The target is a DUF4258 domain-containing protein from a Campylobacterota bacterium.

Target sequence: MIKFTRHSLERMNNRGISKEMIMLTIQYGENIKDKIILNCKIIKNILTKVNVEMKSKLLKLLDKGGITVVMADDASIITVYNCNR

Starting nanobody (VHH), numbered sequentially along the chain: QVQLQESGGGLVQPGGSLRLSCAASGSIDSFNVMGWYRQDPGKGRELVALIRSNGNANYAGSVKGRFTISRDNAKNTVYLEMSSLKPEDTAVYYCNAERFTSGGTQYHFWGQGTQVTVSS

Backbone model:
Amino acid sequence: MIKFTRHSLERMNNRGISKEMIMLTIQYGENIKDKIILNCKIIKNILTKVNVEMKSKLLKLLDKGGITVVMADDASIITVYNCNR
Amino acid sequence: QVQLQESGGGLVQPGGSLRLSCAASGSIDSFNVMGWYRQDPGKGRELVALIRSNGNANYAGSVKGRFTISRDNAKNTVYLEMSSLKPEDTAVYYCNAERFTSGGTQYHFWGQGTQVTVSS
């Protein structure tokens, strides 16, 4: 199951990134090497394909500019950051 | 409430193939992520593969290139195609599903497991 390390929790707190935002990124994000990226382009593409509740959650992510998650092969969240803006 | 049931395990020779299935009693679209884990006796469960709603997958390094995870939303089923099986792949394989609430609560669901034995 998905695990949050102490380091990832500290980075989430410092960057205002919730566990829900990370799980949405894992759920809908695109793999690029060791990263899972849910940027504004990807969010806009899926907004028309989800229900009203999910759309609301994704719009909040869009306002933050999207996020990137680095996940280890054991499903541990190594680090998280806002997509480069 | 949601039940996961694995099938497809068995005994196979090294180099052989198996297909595991995980049937859910409800819609798999309700989960943020599903996956397969495996467990040796006396050890914890280790990740094998994850599958996400967009069909993208993540794999443990030890199975990359040999295993393929997939999902069929119409059948509410997740599959693990295993090829080039090795004795070290011997384990009980568990299906897992995870759902997060808006409040950040993490729910996870496990199947009962299916034994895979790779032996010459």

Every structure and every effect on binding here is a computer prediction, not a measurement.

## Step 1: S53R/A57G

The binder bearing S53R/A57G is predicted to engage the target less tightly than the starting design, which remains the running best. In the binder's CDR2, S53 packs against and hydrogen-bonds to target Q27, while the A57 backbone bonds to target N31. The variant cannot be placed reliably on the target, so its contacts offer no explanation.

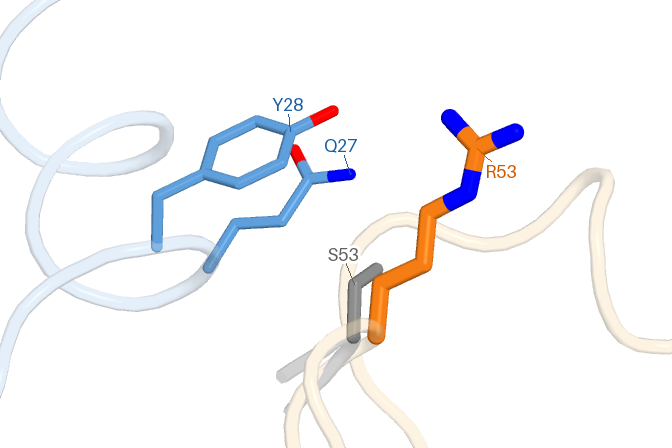
S53R beside target Q27 and Y28, with the old side chain gray, the new one orange and target residues blue. Here and below, any dashes link polar atoms that lie close in one sampled model; the text goes by what most predictions agree on, which may be fewer bonds.

## Step 2: N56Y/S102H

Flag on N56Y/S102H: a large predicted loss of affinity. Binder N56 hydrogen-bonds to target E30 and the G29 backbone, whereas binder S102 only grazes the target. Tyrosine may be too bulky for asparagine's polar site, but the variant's binding position is too uncertain to tell. Neither edit is kept.

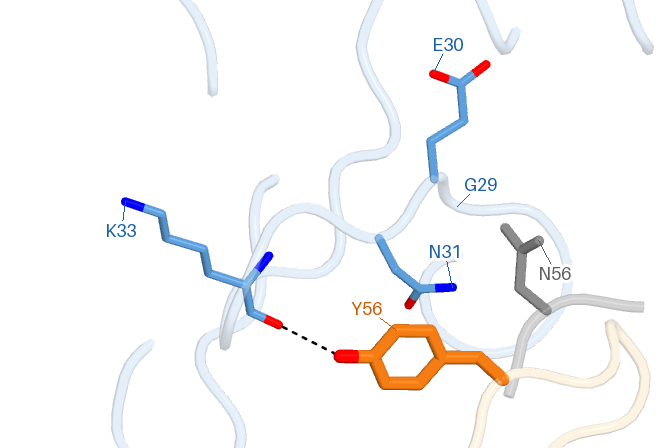
N56Y with target G29, E30, N31 and K33.

## Step 3: F100W/H108N

According to the prediction, the F100W/H108N variant binds better than the running best. In CDR3, F100 rests on target K19 and M23. Tryptophan keeps these and also reaches target I2, F4, I22 and I26. Binder position 108 touches target M1 before and after.

Wider burial of nonpolar surface by the larger ring is a plausible cause, although the edits are not tested separately. Both enter the running best.

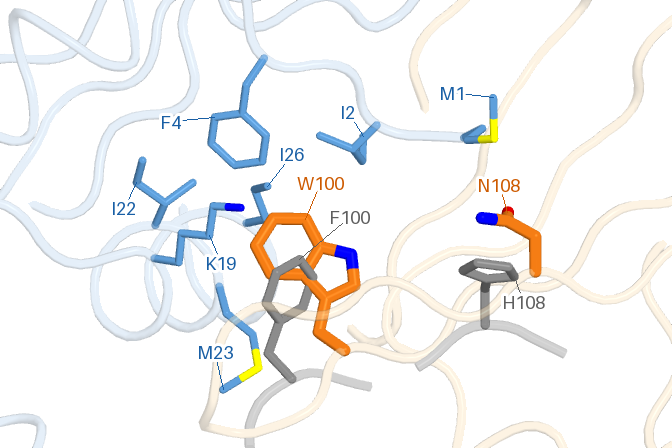
F100W/H108N with target M1, I2, F4, K19, I22, M23 and I26.

## Step 4: Y59Q/E98M

Were the binder to take on Y59Q/E98M, the expected result would be weaker binding. Binder E98 lies against target M1 and hydrogen-bonds to the I2 backbone. Methionine packs against both but loses the bond, and binder W100 loses touch with target F4. Binder position 59 stays marginal.

A backbone group left without its polar partner may cost more than the added packing repays. The running best stands.

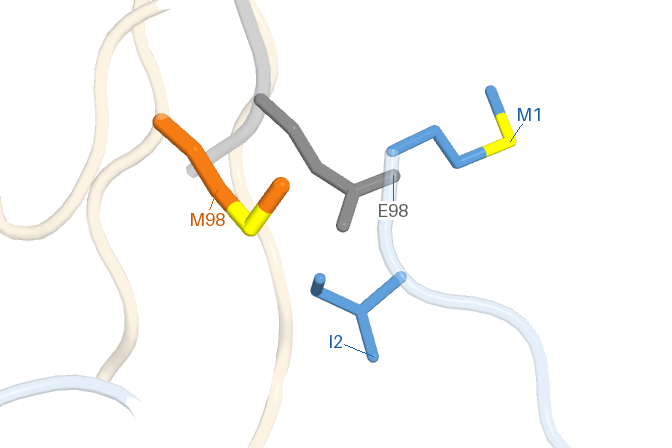
E98M with target M1 and I2.

## Step 5: N58H/E98Q

Here is the call for N58H/E98Q: predicted binding is sharply down. Histidine keeps binder N58's contact with target M71 and adds hydrogen bonds to the backbone of target A72 and D73. Binder Q98 still touches target M1 but lacks the bond to I2.

That bond also disappears in step 4, which suggests it matters, though histidine may share the blame. Both edits are dropped.

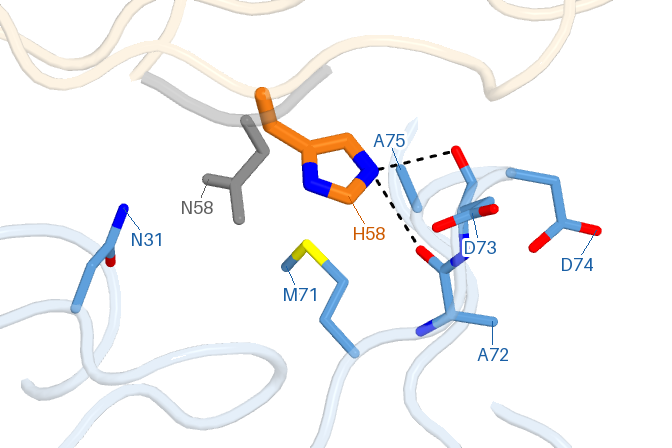
N58H with target N31 and M71 through A75.

## Step 6: N32R/N54S

The binder bearing N32R/N54S is predicted to engage the target about as tightly as the running best does. In CDR1, position 32 trades packing against target M23 for packing and a hydrogen bond with Q27. The shorter binder S54 gives up asparagine's bonds to the backbone of target Q27 and G29. Gains and losses may cancel, and the running best is unchanged.

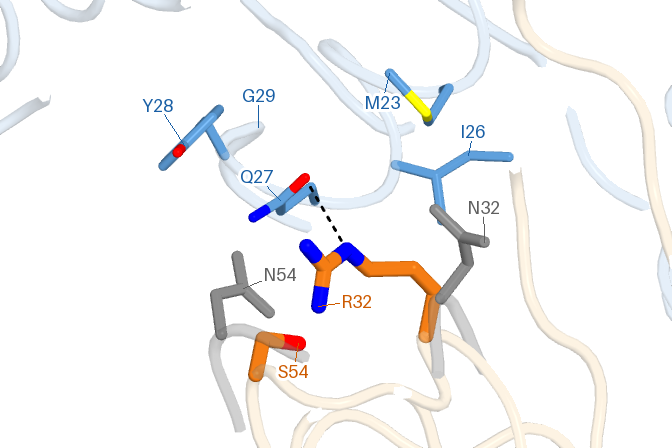
N32R/N54S with target M23 and I26 through G29.

## Step 7: A57G/T101D

Flag on A57G/T101D: little or no change in predicted affinity. Binder residue 57 bonds to target N31 through its backbone, which glycine preserves, and binder residue 101 has no lasting contact in either form. The edits are not kept.

Tolerance of A57G here points toward S53R as the trouble in step 1, although the surrounding sequence differs.

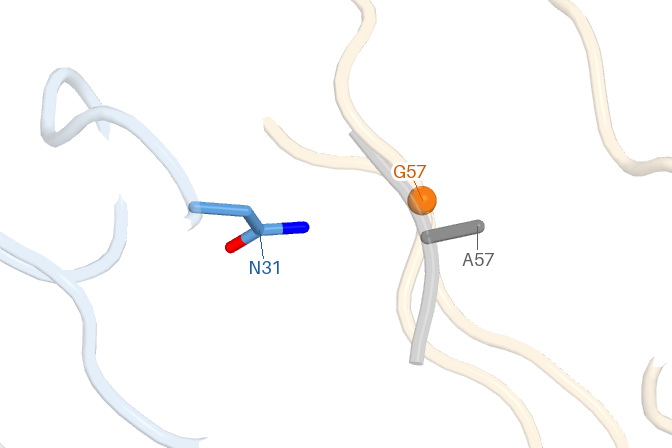
A57G with target N31.

## Step 8: S53W/W100I

According to the prediction, the S53W/W100I variant binds better than the running best. Binder S53 by now only brushes target Q27. Tryptophan restores a backbone-to-backbone hydrogen bond there and spreads over target Q27, Y28, I46 and K49. Binder I100 covers less than W100, touching target K19, E20 and M23, while binder S102 gains a bond to E20.

The broad ring at 53 suits a patch of aromatic and aliphatic side chains, and may outweigh the packing surrendered at 100. Both edits are carried forward.

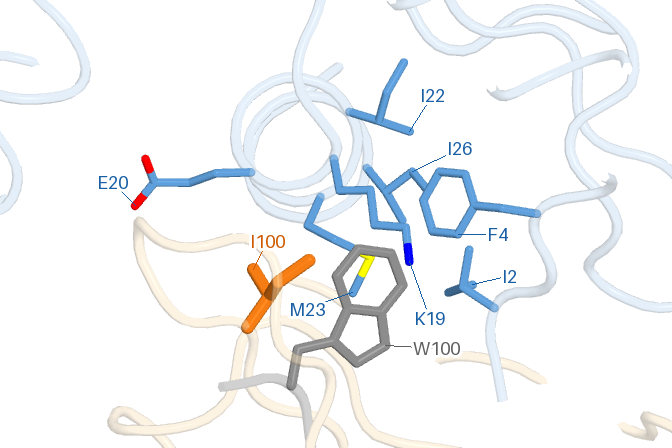
W100I with target I2, F4, K19, E20, I22, M23 and I26.

## Step 9: N32Y/W53L

Were the binder to take on N32Y/W53L, the computed result would be a large loss of binding. Leucine still touches target Q27 and Y28 but falls short of I46 and K49. Binder Y32 bonds to target Q27 through its backbone and loses asparagine's packing against M23 and Q27.

Position 53 may need reach as well as hydrophobicity, though tyrosine's bulk at 32 could also be responsible. The running best stands.

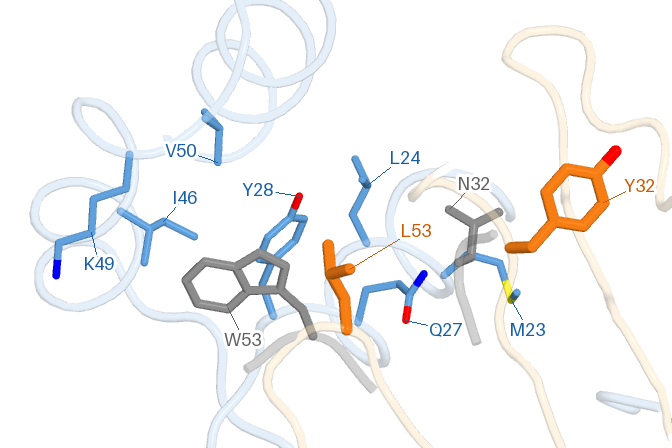
N32Y/W53L with target M23, Q27, Y28, I46 and K49.

## Step 10: F31E/R52S

Here is the call for F31E/R52S: modelled binding is down. Binder R52 hydrogen-bonds to target N31 and the backbone of I26 and G29, a span suited to its long side chain and multiple donors. Serine merely touches target Q27. Binder E31, replacing a peripheral phenylalanine, gains contacts with target Q27 and M54 but comes close to target E53.

Both the lost network and charge repulsion could contribute. Neither edit is kept.

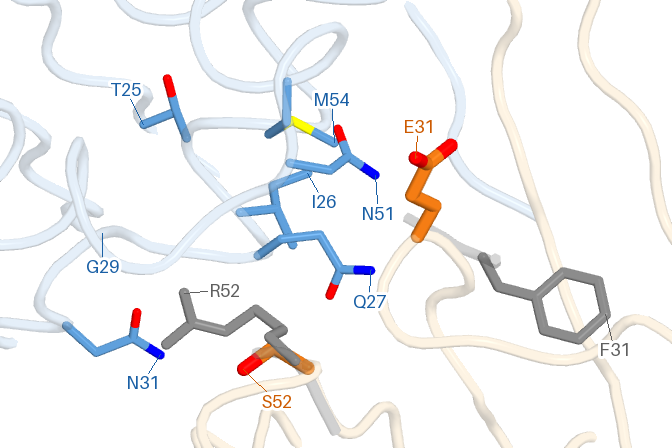
F31E/R52S with target I26, Q27, G29, N31 and M54.

## Step 11: N58Y/S102N

The binder bearing N58Y/S102N is predicted to engage the target far less tightly than the running best does. Tyrosine turns light contact into packing against target I36 and M71, with a bond to the M71 backbone. Binder residue 102 switches its hydrogen bond from target E20 to K57.

These contacts do not explain so large a drop, although step 5 also pairs a ring at 58 with a steep predicted loss. The edits are dropped.

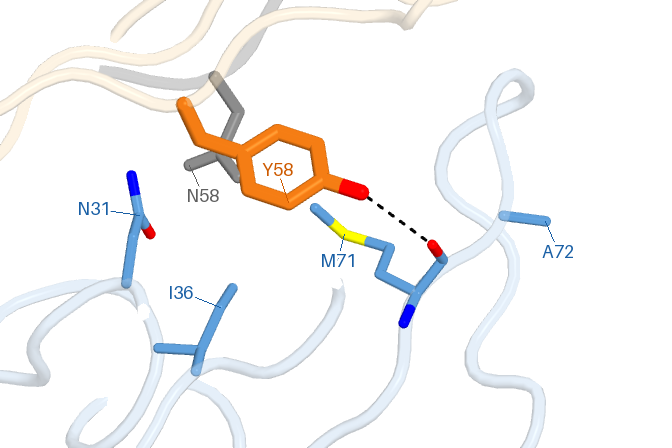
N58Y with target N31, I36, M71 and A72.

## Step 12: I100V/S102E

Flag on I100V/S102E: computed affinity is essentially unchanged. Valine touches the same target residues as isoleucine, K19, E20 and M23. Binder E102 replaces serine's hydrogen bond to target E20 with packing that brings like charges together.

The pair's tolerance suggests that this bond is dispensable and that a smaller branched side chain can serve at 100. The running best retains I100 and S102.

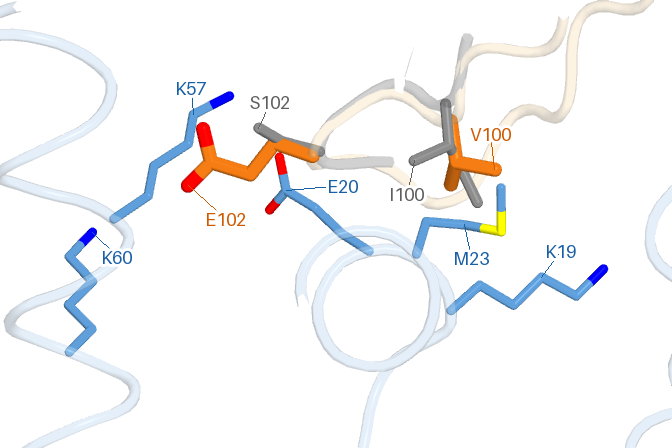
I100V/S102E with target K19, E20, M23, K57 and K60.

## Step 13: R52W/E98Y

According to the prediction, the R52W/E98Y variant binds far worse than the running best. Both edits put a bulky ring in place of a charged side chain that bonds to the target's backbone, R52 at target I26 and G29, and E98 at target I2. Losing those anchors is a reasonable guess, but no dependable arrangement of the complex emerges to confirm it. Neither edit is kept.

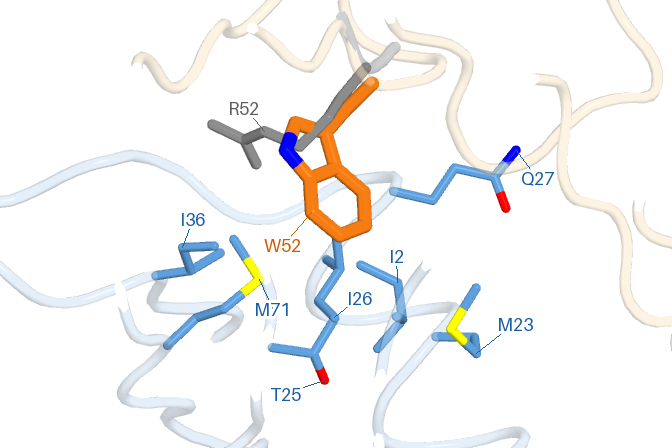
R52W, with the variant laid onto the earlier design's pose, near target I26, Q27, I36 and M71.

## Step 14: L50V/N108V

Were the binder to take on L50V/N108V, binding would be expected to weaken. Binder L50 rests against target M71, and the shorter valine makes no lasting contact. Binder V108 still touches target M1, though nearby binder Q106 loses its packing against target F4.

Leucine's extra length may be needed to reach the methionine, but either edit could contribute. The running best stands.

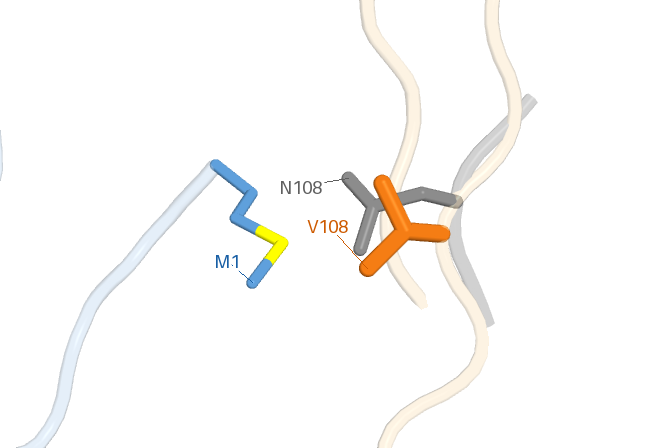
N108V with target M1.

## Step 15: G55N/T101D

Here is the call for G55N/T101D: predicted binding is up. Binder residue 55 has no persistent target contact before or after, and residue 101 only skims target E20. Elsewhere, binder N56 and S102 lose their bonds to target G29 and E20, respectively.

The contacts do not explain the gain. T101D is also part of the neutral pair in step 7, but the background differs, so G55N cannot take sole credit. Both edits join the running best.

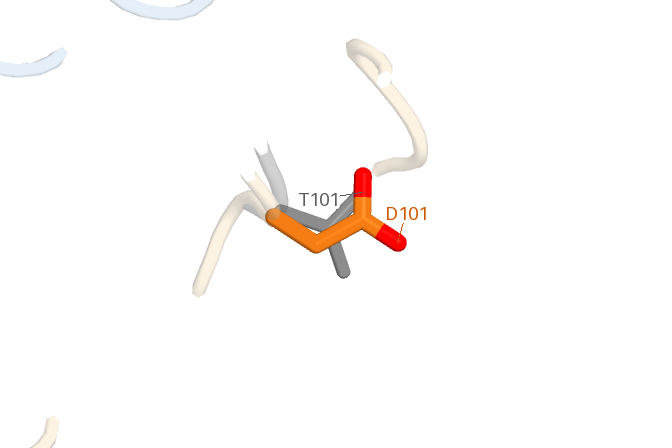
T101D, with no target residue close enough to be drawn.

## Step 16: A57L/Y59F

The binder bearing A57L/Y59F is predicted to engage the target less tightly than the running best does. Binder residue 57 keeps its backbone bond to target N31, and residue 59 stays at the fringe of target D73. Binder Q106 loses contact with target F4, but nothing at the edited sites accounts for the decline. The edits are dropped.

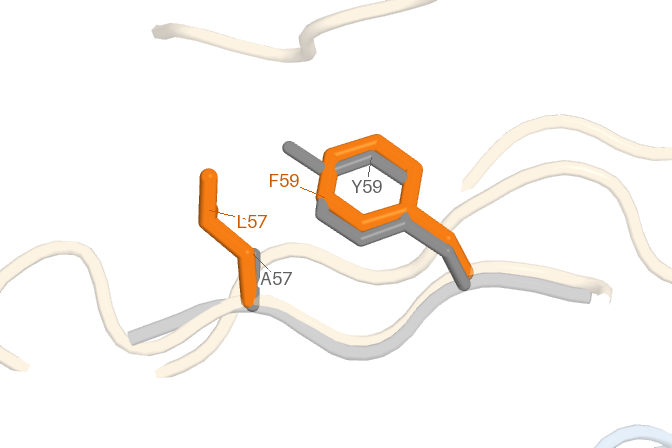
A57L/Y59F, with no target residue near enough to appear in the view.

## What the predictions favor

The overall best is the design from step 15. It carries S53W/G55N/F100I/T101D/H108N and is predicted to bind far better than the start, with a confidently modelled interface.

Final sequence: QVQLQESGGGLVQPGGSLRLSCAASGSIDSFNVMGWYRQDPGKGRELVALIRWNNNANYAGSVKGRFTISRDNAKNTVYLEMSSLKPEDTAVYYCNAERIDSGGTQYNFWGQGTQVTVSS

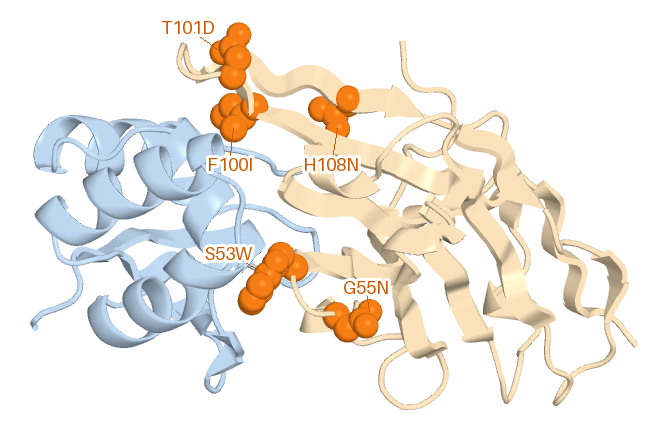
The whole final complex, with the target pale blue, the binder pale orange and side chains that differ from the start as orange spheres.

Because the edits come in pairs, preferences at single positions are inferences. The predictions favor polar anchors on the target's backbone: binder R52 against target I26 and G29, and binder E98 against target I2. Every variant that replaces either has weaker predicted binding.

Around these anchors, they favor a large aromatic at binder position 53 to cover target Y28, I46 and K49, and leucine at 50 to reach target M71. Binder position 100 suits a hydrophobic side chain against target K19 and M23, with isoleucine or valine sufficient alongside W53. Compact asparagines serve at binder positions 32, 58 and 108. The framework also takes part, with Y37 on target M1, L47 on target D74 and A75, and K64 in a salt bridge with target D73.

The predictions argue against rings at binder positions 32, 56 and 58, arginine or leucine at 53, and an acid at 31 near target E53. They also caution against judging by contacts alone, since variants that add contacts can still lose predicted affinity.